User: The target is a Nif11-like leader peptide family natural product.

Target sequence: MTTQENARKFLQRLADDDAYRAQVEKDPVGCLAEYGFKLDKAKAPARVKLPSSEEIKANIDQLSERISSTSGIYVFMV

Starting binder: SLSEIFPDDPAFKLLLSLAEKYGIDEVDEDTEFDITEEQYDALQLLRFKMIINEDKYGKDSKEYKKLLKFLNSIIVNYSKKNQ

Computed backbone of the complex, before any changes:
């Protein structure tokens, strides 16, 4: 499964599953690691606030491209 | 100028004021940002807005990219010091 496919699956789940969304907000590094995105804990936030499911769905192609091209760094880190 | 990109966005105005107060290039992992939890949440939502709009405003703007990097530093530092 490609990095782009994993990024899109991650975002689709965020948009469709409120319990998973809450899990990601509390543990972005751990959740992204399940999709193969290994963020540096020293440079990543410990918790995040996510936009609405509607905003994620509306921008899913652009967000998935950003995540896949940076291995999650761009969306969740400097 | 960057002040005109999101002219009615209170979170963007906050980001610009923080950049002026702390220095966009002068932050490190020990910098403590004097913001509220509510401001932190608003800045996180602003980050997604800036990512989504980067093709429109950041394509030829090193300043937009610097401001987004500065915003990411706020988010990381605050989240680690205020868990």
């Amino acid at each position: 499964m490609t990095t782009q496919e994993n990024a899109r699956k991650f975002l689709q789940r965020l948009a469709d599953d409120d319990a998973y969304r809450a899990q990601v907000e509390k543990d972005p590094v751990g959740c992204l690691a399940e999709y193969g995105f290994k963020l540096d804990k020293a440079k990543a936030p410990a918790r995040v606030k996510l936009p609405s499911s509607e905003e994620i769905k509306a921008n899913i192609d652009q967000l998935s491209e950003r995540i896949s091209s940076t291995s999650g760094i761009y969306v969740f880190m400097v | 100028s960057l002040s005109e990109i999101f002219p009615d966005d209170p979170a963007f105005k906050l980001l610009l004021s923080l950049a002026e107060k702390y220095g966009i290039d002068e932050v490190d992992e020990d910098t403590e940002f004097d913001i509220t939890e509510e401001q932190y949440d608003a800045l996180q939502l602003l980050r997604f807005k800036m990512i989504i709009n980067e093709d429109k405003y950041g394509k030829d703007s090193k300043e937009y990219k610097k401001l987004l990097k500065f915003l990411n530093s706020i988010i990381v530092n605050y989240s680690k010091k205020n868990q």

Model: All structures and effects on binding discussed here are computed predictions, not laboratory measurements.

User: The binder's Glu54, in helix 2, hydrogen-bonds to the target's Tyr74. Is E54S bad news for binding?

Model: No, it's predicted to be good news, and this design becomes the parent. Ser54 hydrogen-bonds to target Arg66 instead, and binder Lys80 gains a bond to the backbone of target Ala42. A small polar side chain seems to suit this spot, though the contacts don't show why it beats glutamate.

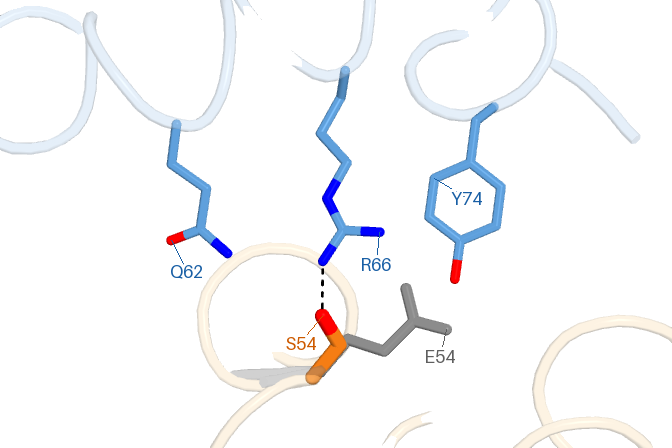
E54S beside target Gln62, Arg66 and Tyr74, with the old side chain gray, the new one orange and the target's residues blue. Here and below, any dashes link polar atoms that lie close in one sampled model; the text goes by what most predictions agree on, which may be fewer bonds.

User: Binder Ile52, also in helix 2, rests against target Asn59, and its backbone hydrogen-bonds to target Gln62. Is binding lost with I52S?

Model: Yes, predicted binding declines sharply. Ser52 still meets Asn59 but loses the bond to Gln62, and the binder's packing against target Tyr74 and Pro45 loosens. Serine probably lacks the nonpolar bulk to seat this end of the helix.

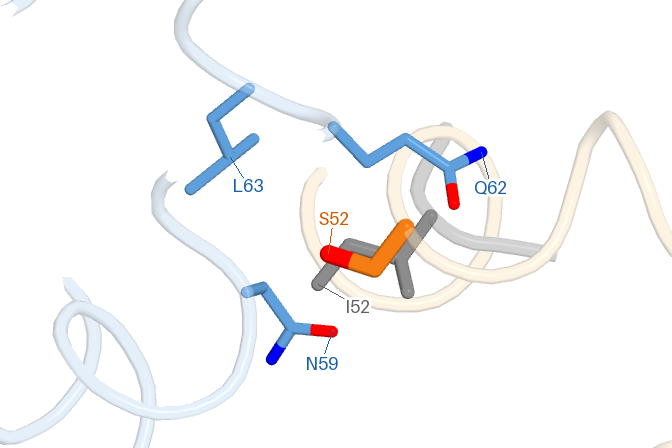
I52S with target Asn59, Gln62 and Leu63.

User: The binder's Arg47 lies against target Val75 and hydrogen-bonds to the backbone of target Tyr74, Val75 and Met77. Is binding enhanced by R47M?

Model: No, it's essentially unaltered in the prediction, so the parent stays. Met47 cannot make those bonds and only grazes Tyr74. The arginine's bonds may be worth less than they appear.

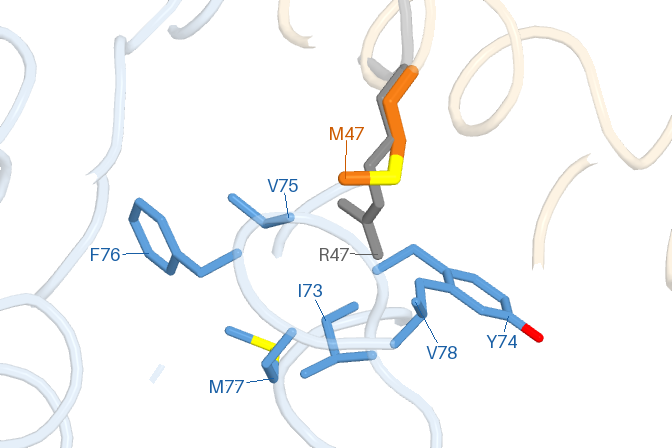
R47M with the target stretch from Ile73 to Val78.

User: Binder Gln44, in helix 2, lies along target Val48 and Lys49 and hydrogen-bonds to the Lys49 backbone. Can Q44N out-bind the parent?

Model: Yes, it's predicted to, and Q44N is carried forward. Asn44 keeps the same contacts, while binder Ser79 now meets target Arg47 and some packing on target Tyr74 is lost. The shorter amide may make the same bond with less flexibility to give up.

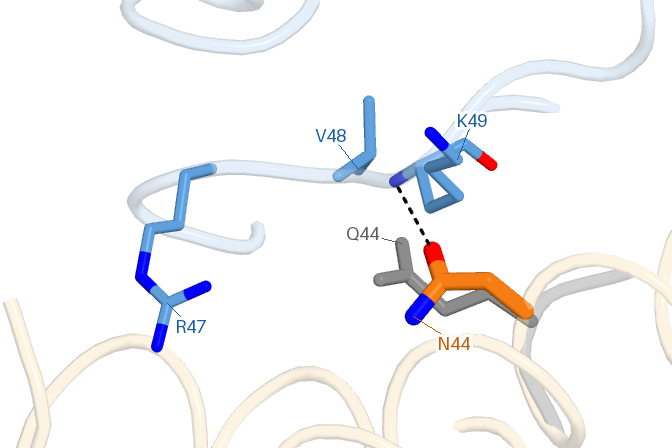
Q44N with target Arg47, Val48 and Lys49.

User: Binder Phe48 sits against target Leu50, Pro51, Leu63 and Val75, and binder Ile51 against target Arg66 and Val75. Binder Lys80 bonds to the backbone of target Lys41 and Ala42, and binder Gln83 touches target Ala46. Does F48W/I51V/K80Y/Q83N improve recognition of the target?

Model: No, predicted recognition is much worse. Trp48 keeps the hydrophobic patch and adds a bond to the target's Lys49 backbone. Val51 shifts to target Tyr74, Tyr80 lies along the target loop from Ala44 to Ala46, and Asn83 makes only glancing contact. Changing side-chain sizes may disturb the fit, but no one substitution can be blamed.

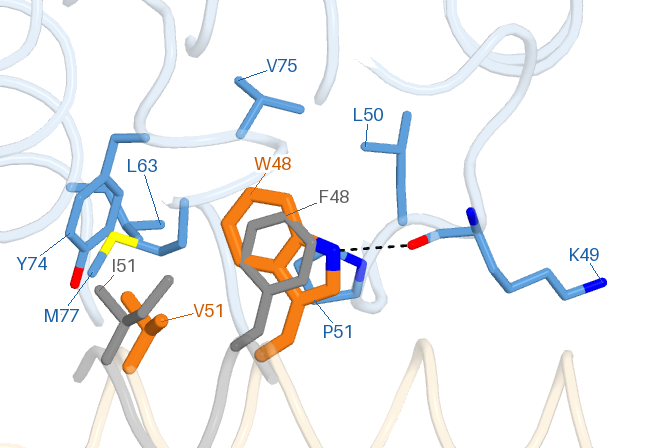
F48W and I51V among target residues including Leu50, Pro51, Leu63, Tyr74 and Val75.

User: Binder Asn44 packs along target Val48 and Lys49 and bonds to the Lys49 backbone. Is N44T bad news?

Model: Yes, it's bad news for predicted binding. Thr44 keeps the hydrogen bond but loses the packing. Threonine branches close to its backbone and probably cannot lie along this loop as asparagine and glutamine do.

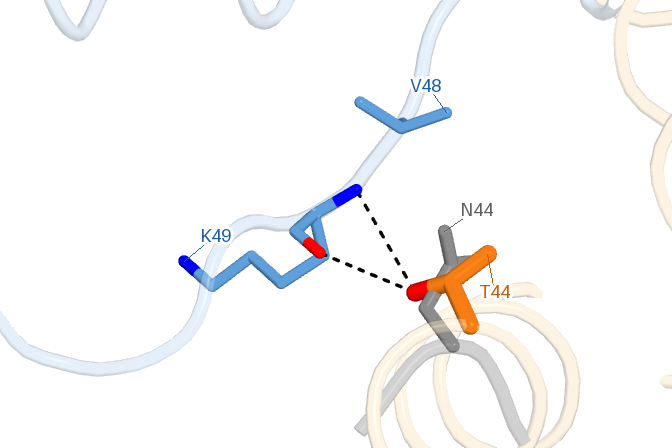
N44T with target Val48 and Lys49.

User: Next door, binder Leu45 contacts target Lys49 and Pro51. Is binding lost with L45F?

Model: No, it's predicted to be preserved, though without a gain, so leucine stays. Phe45 also reaches target Leu50, while binder Asn44 loses touch with target Val48. There seems to be room for either hydrophobic side chain.

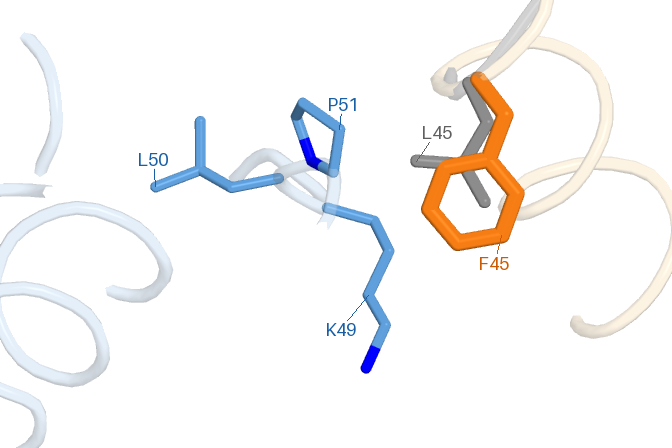
L45F with target Lys49, Leu50 and Pro51.

User: In this parent, binder Ile52 touches target Asn59 and Leu63, with its backbone bonded to target Gln62. Does I52L enhance binding?

Model: No, modelled binding is essentially unchanged, and the parent stands. Leu52 packs against Asn59, Gln62 and Leu63, without the backbone bond. Taken with the serine result, this suggests that nonpolar bulk matters more here than exact shape.

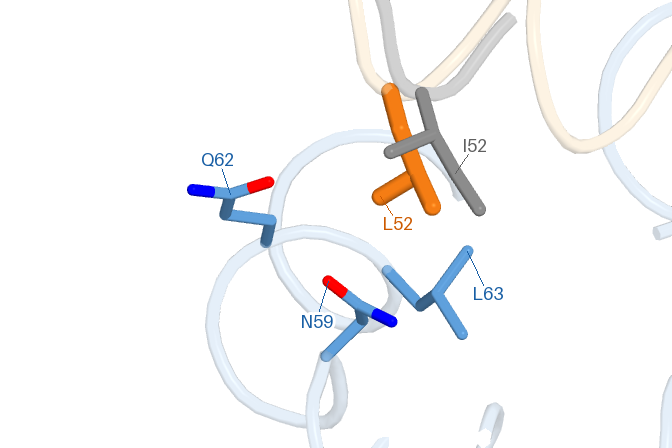
I52L with target Asn59, Gln62 and Leu63.

User: Binder Asp41, in helix 2, rests against target Lys49. Can D41F out-bind the parent?

Model: No, it's predicted to fall far short. No reliable binding arrangement emerges, so the new contacts are unknown. Plausibly a bulky, uncharged ring fits poorly where a small acid sat beside a lysine.

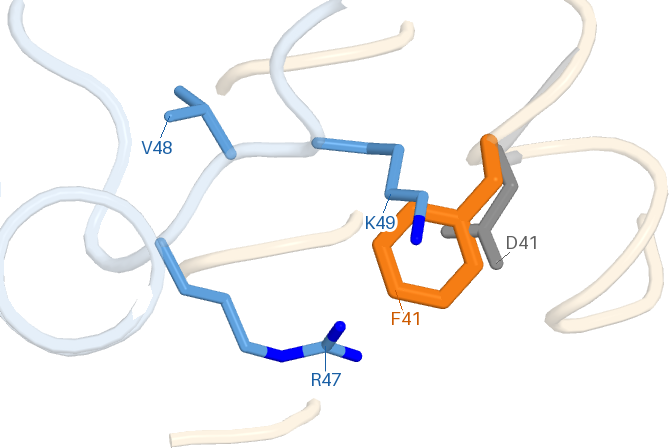
D41F, laid onto the parent's pose, with target Arg47, Val48 and Lys49.

User: Binder Ser73, in helix 3, only brushes target Val78. Does S73D improve recognition?

Model: No, predicted recognition is unaffected, and the parent is kept. Asp73 has no lasting contact with the target, which probably explains why the added charge matters so little.

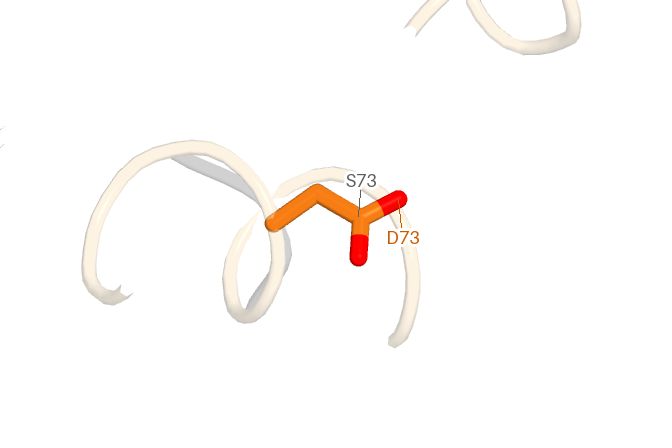
S73D, with no target residue close enough to be drawn.

User: Binder Glu37 forms a salt bridge with target Arg47, and binder Asn72 touches target Val78. Binder Lys80 bonds to the backbone of target Lys41 and Ala42, and binder Gln83 meets target Ala46. Is E37Q/N72W/K80Y/Q83D bad news?

Model: Yes, very bad news in the prediction. Gln37 loses the salt bridge, although Asp83 forms its own with the same arginine. Trp72 reaches target Lys43, Pro45 and Met77, and Tyr80 moves to target Ala44 and Ala46. Losing the acid at 37 may contribute, but its effect can't be separated from the others.

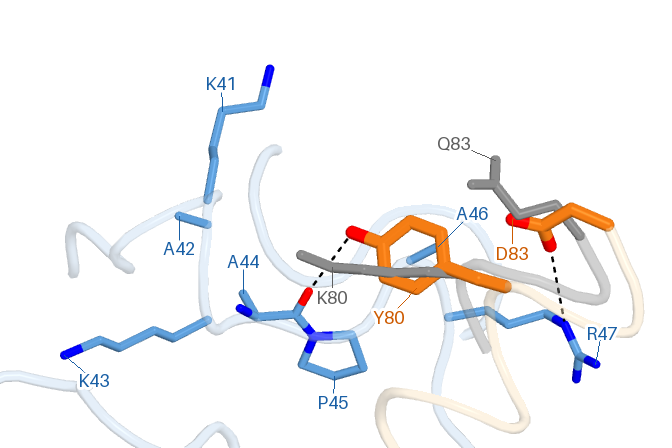
K80Y and Q83D along the target loop from Lys41 to Arg47.

User: Is binding lost with E37M alone, which replaces the binder glutamate paired with target Arg47?

Model: Yes, predicted binding drops steeply, and the binder has no dependable placement. Methionine is similar in length but uncharged, so the salt bridge at the start of helix 2 is likely an important anchor.

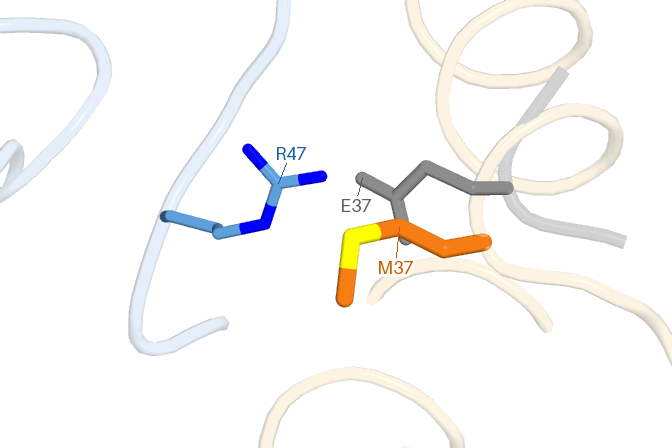
E37M with target Arg47.

User: Back at binder Ser73, on the fringe of target Val78, is binding enhanced by S73I?

Model: No, it's expected to stay about the same, so the parent remains. Ile73, like aspartate, finds no steady partner on the target. This position appears to lie outside the working interface.

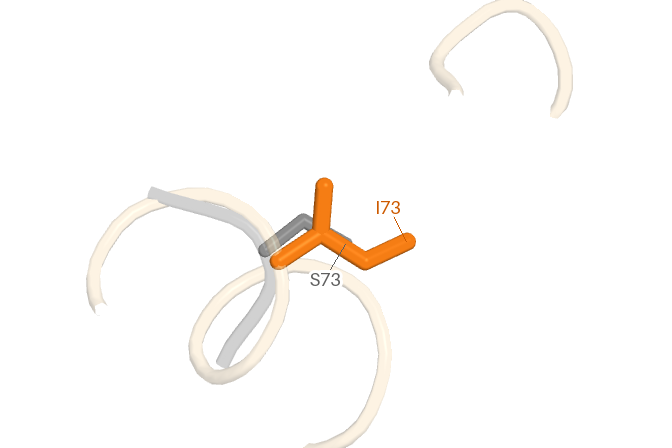
S73I, with no target residue near enough to be drawn.

User: Binder Tyr40 and Asn82 both hydrogen-bond to target Arg47. Binder Ile51 contacts target Arg66 and Val75, and binder Ile52 contacts target Asn59, Gln62 and Leu63. Can Y40P/I51M/I52F/N82Y out-bind the parent?

Model: No, it falls well short in the prediction, with no trustworthy complex to inspect. Proline cannot make the tyrosine's hydrogen bond and tends to break helices, so it is a suspect, but any of these substitutions could contribute.

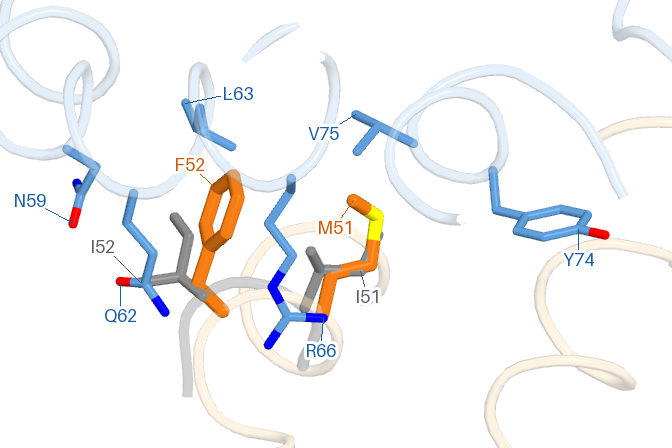
I52F and I51M, laid onto the parent's pose, with target Asn59, Gln62, Leu63, Arg66, Tyr74 and Val75.

User: Binder Val76, in helix 3, lies against target Lys43, Ala44, Pro45 and Val78. Does V76I improve recognition?

Model: No, computed recognition is about equal, and valine stays. Ile76 holds the same loop and trades Val78 for target Met77. Either branched hydrophobic side chain seems adequate.

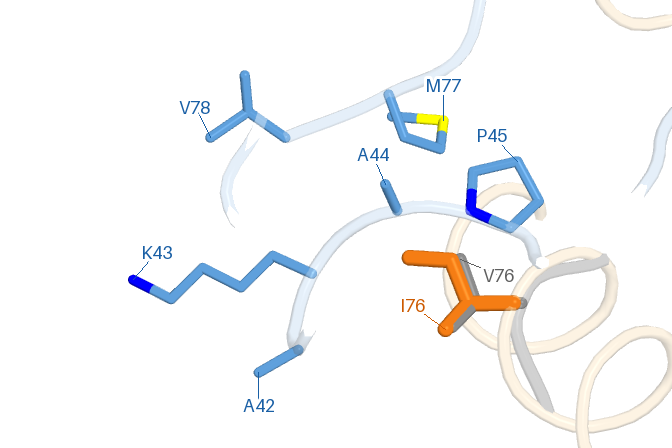
V76I with target Ala42 to Pro45, Met77 and Val78.

User: Binder Ile52 contacts target Asn59, Gln62 and Leu63, and binder Ser54 bonds to target Arg66. In helix 3, binder Glu63 has no steady target contact and binder Ser73 skims target Val78. Is I52L/S54E/E63L/S73D bad news?

Model: No, it's predicted to be good news, and this becomes the parent. The restored Glu54 now forms a salt bridge with Arg66, and also bonds to and packs against target Tyr74. Leu52 fits against the same target residues as isoleucine and keeps the backbone bond to Gln62. The binder's Leu63 and Asp73 make no steady target contact.

The salt bridge is a tempting explanation, but serine beat glutamate earlier, and I52L and S73D were each neutral alone. The gain can only be credited to the combination.

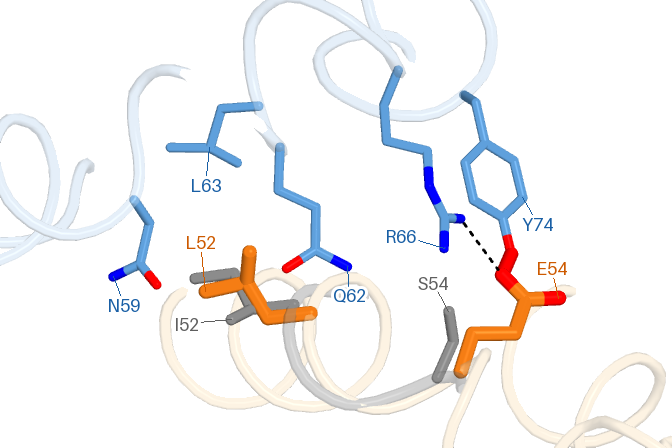
I52L and S54E with target Asn59, Gln62, Leu63, Arg66 and Tyr74.

User: Binder Ile51 now contacts target Arg66, Tyr74 and Val75, and binder Glu54 engages that arginine and tyrosine. Binder Ile75 touches target Pro45, and binder Val76 covers target Lys43 to Pro45. Is binding lost with I51M/E54R/I75M/V76T?

Model: Yes, modelled binding declines heavily. Arg54 puts a positive charge beside Arg66 and no longer engages Tyr74. Met51 exchanges target Val75 for Val78, and Met75 keeps Pro45 while Thr76 loses it. Charge repulsion is a likely contributor, though it isn't tested alone.

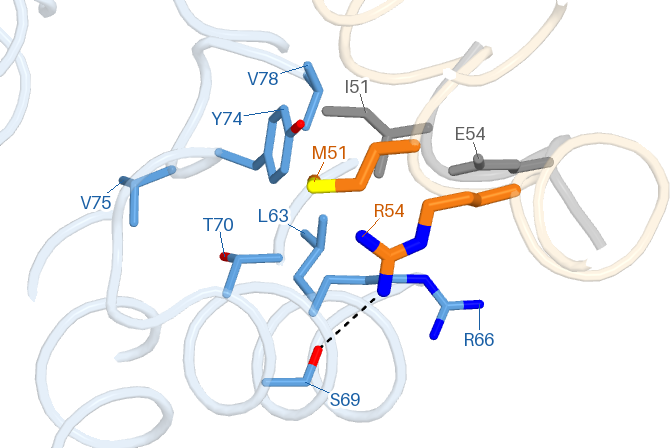
I51M and E54R among target residues including Arg66, Tyr74, Val75 and Val78.

User: Binder Glu37 pairs with target Arg47, while the binder's own Arg47 bonds to the backbone of target Tyr74. Binder Phe48 covers target Leu50, Pro51, Leu63 and Val75, and binder Val76 lies on target Lys43 to Pro45. Is binding enhanced by E37G/R47A/F48Y/V76I?

Model: No, it's diminished in the prediction. Gly37 and Ala47 give up the salt bridge and backbone bond. Tyr48 leaves target Leu63 and hydrogen-bonds to Tyr74, which loses its bond to binder Glu54, while Ile76 keeps the valine's contacts. The decline fits a need for the acid at 37, but the other substitutions may share in it.

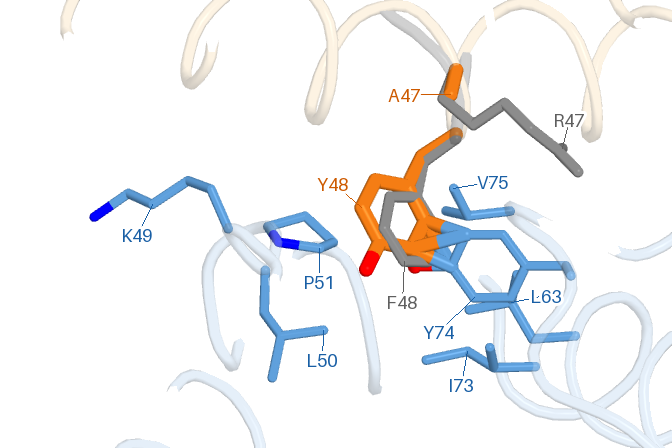
F48Y and R47A among target residues including Leu50, Pro51, Leu63, Tyr74 and Val75.

User: Binder Ile75, in helix 3, rests on target Pro45. Can I75L out-bind the parent?

Model: No, it's predicted to fall short. Leu75 hardly reaches Pro45, and farther away binder Asp55 loses its salt bridge with target Arg66. Leucine is the same size as isoleucine, so side-chain shape probably matters here.

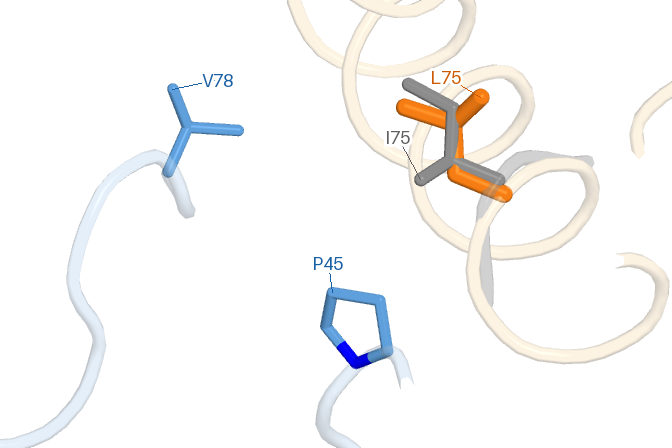
I75L with target Pro45 and Val78.

User: Which design is best overall, and what does this target want from a binder?

Model: The best carries Q44N/I52L/E63L/S73D relative to the start, with position 54 back at glutamate. It is predicted to bind far better than the starting design, and its interface is modelled with confidence.

Its sequence is: SLSEIFPDDPAFKLLLSLAEKYGIDEVDEDTEFDITEEQYDALNLLRFKMILNEDKYGKDSKLYKKLLKFLNDIIVNYSKKNQ

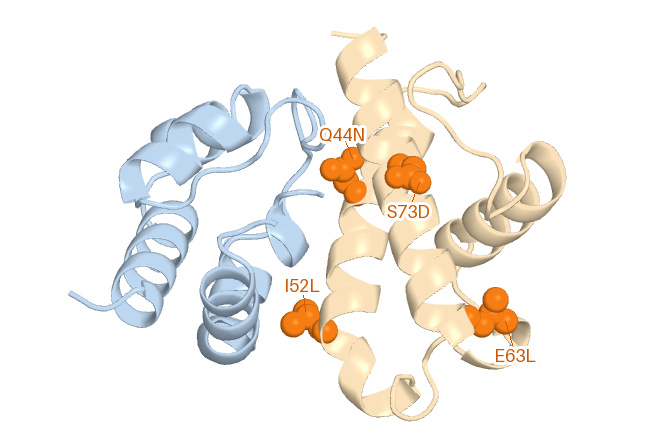
The final complex, with the target pale blue, the binder pale orange and side chains that differ from the start as orange spheres.

The predictions favor a helix 2 with acidic ends and a hydrophobic middle. At one end, binder Glu37 pairs with target Arg47, and binder Asp41 sits by target Lys49. At the other, binder Glu54 and Asp55 meet target Arg66, although serine also serves at 54.

Between them, the predictions favor asparagine at binder position 44, bonded to the target's Lys49 backbone, and leucine or isoleucine at 52, against target Asn59, Gln62 and Leu63. Binder Phe48 and Ile51 cover the patch around target Leu50, Pro51, Tyr74 and Val75, though neither is varied alone. On helix 3, isoleucine at 75 and valine or isoleucine at 76 suit the target loop around Pro45.

Binder position 73 is tolerant, 45 accepts phenylalanine, and 47 accepts methionine. The predictions argue against removing the acid at 37, a bulky ring at 41, threonine at 44, serine at 52 and leucine at 75. With less certainty, they also disfavor a positive charge facing target Arg66 and a proline within helix 2.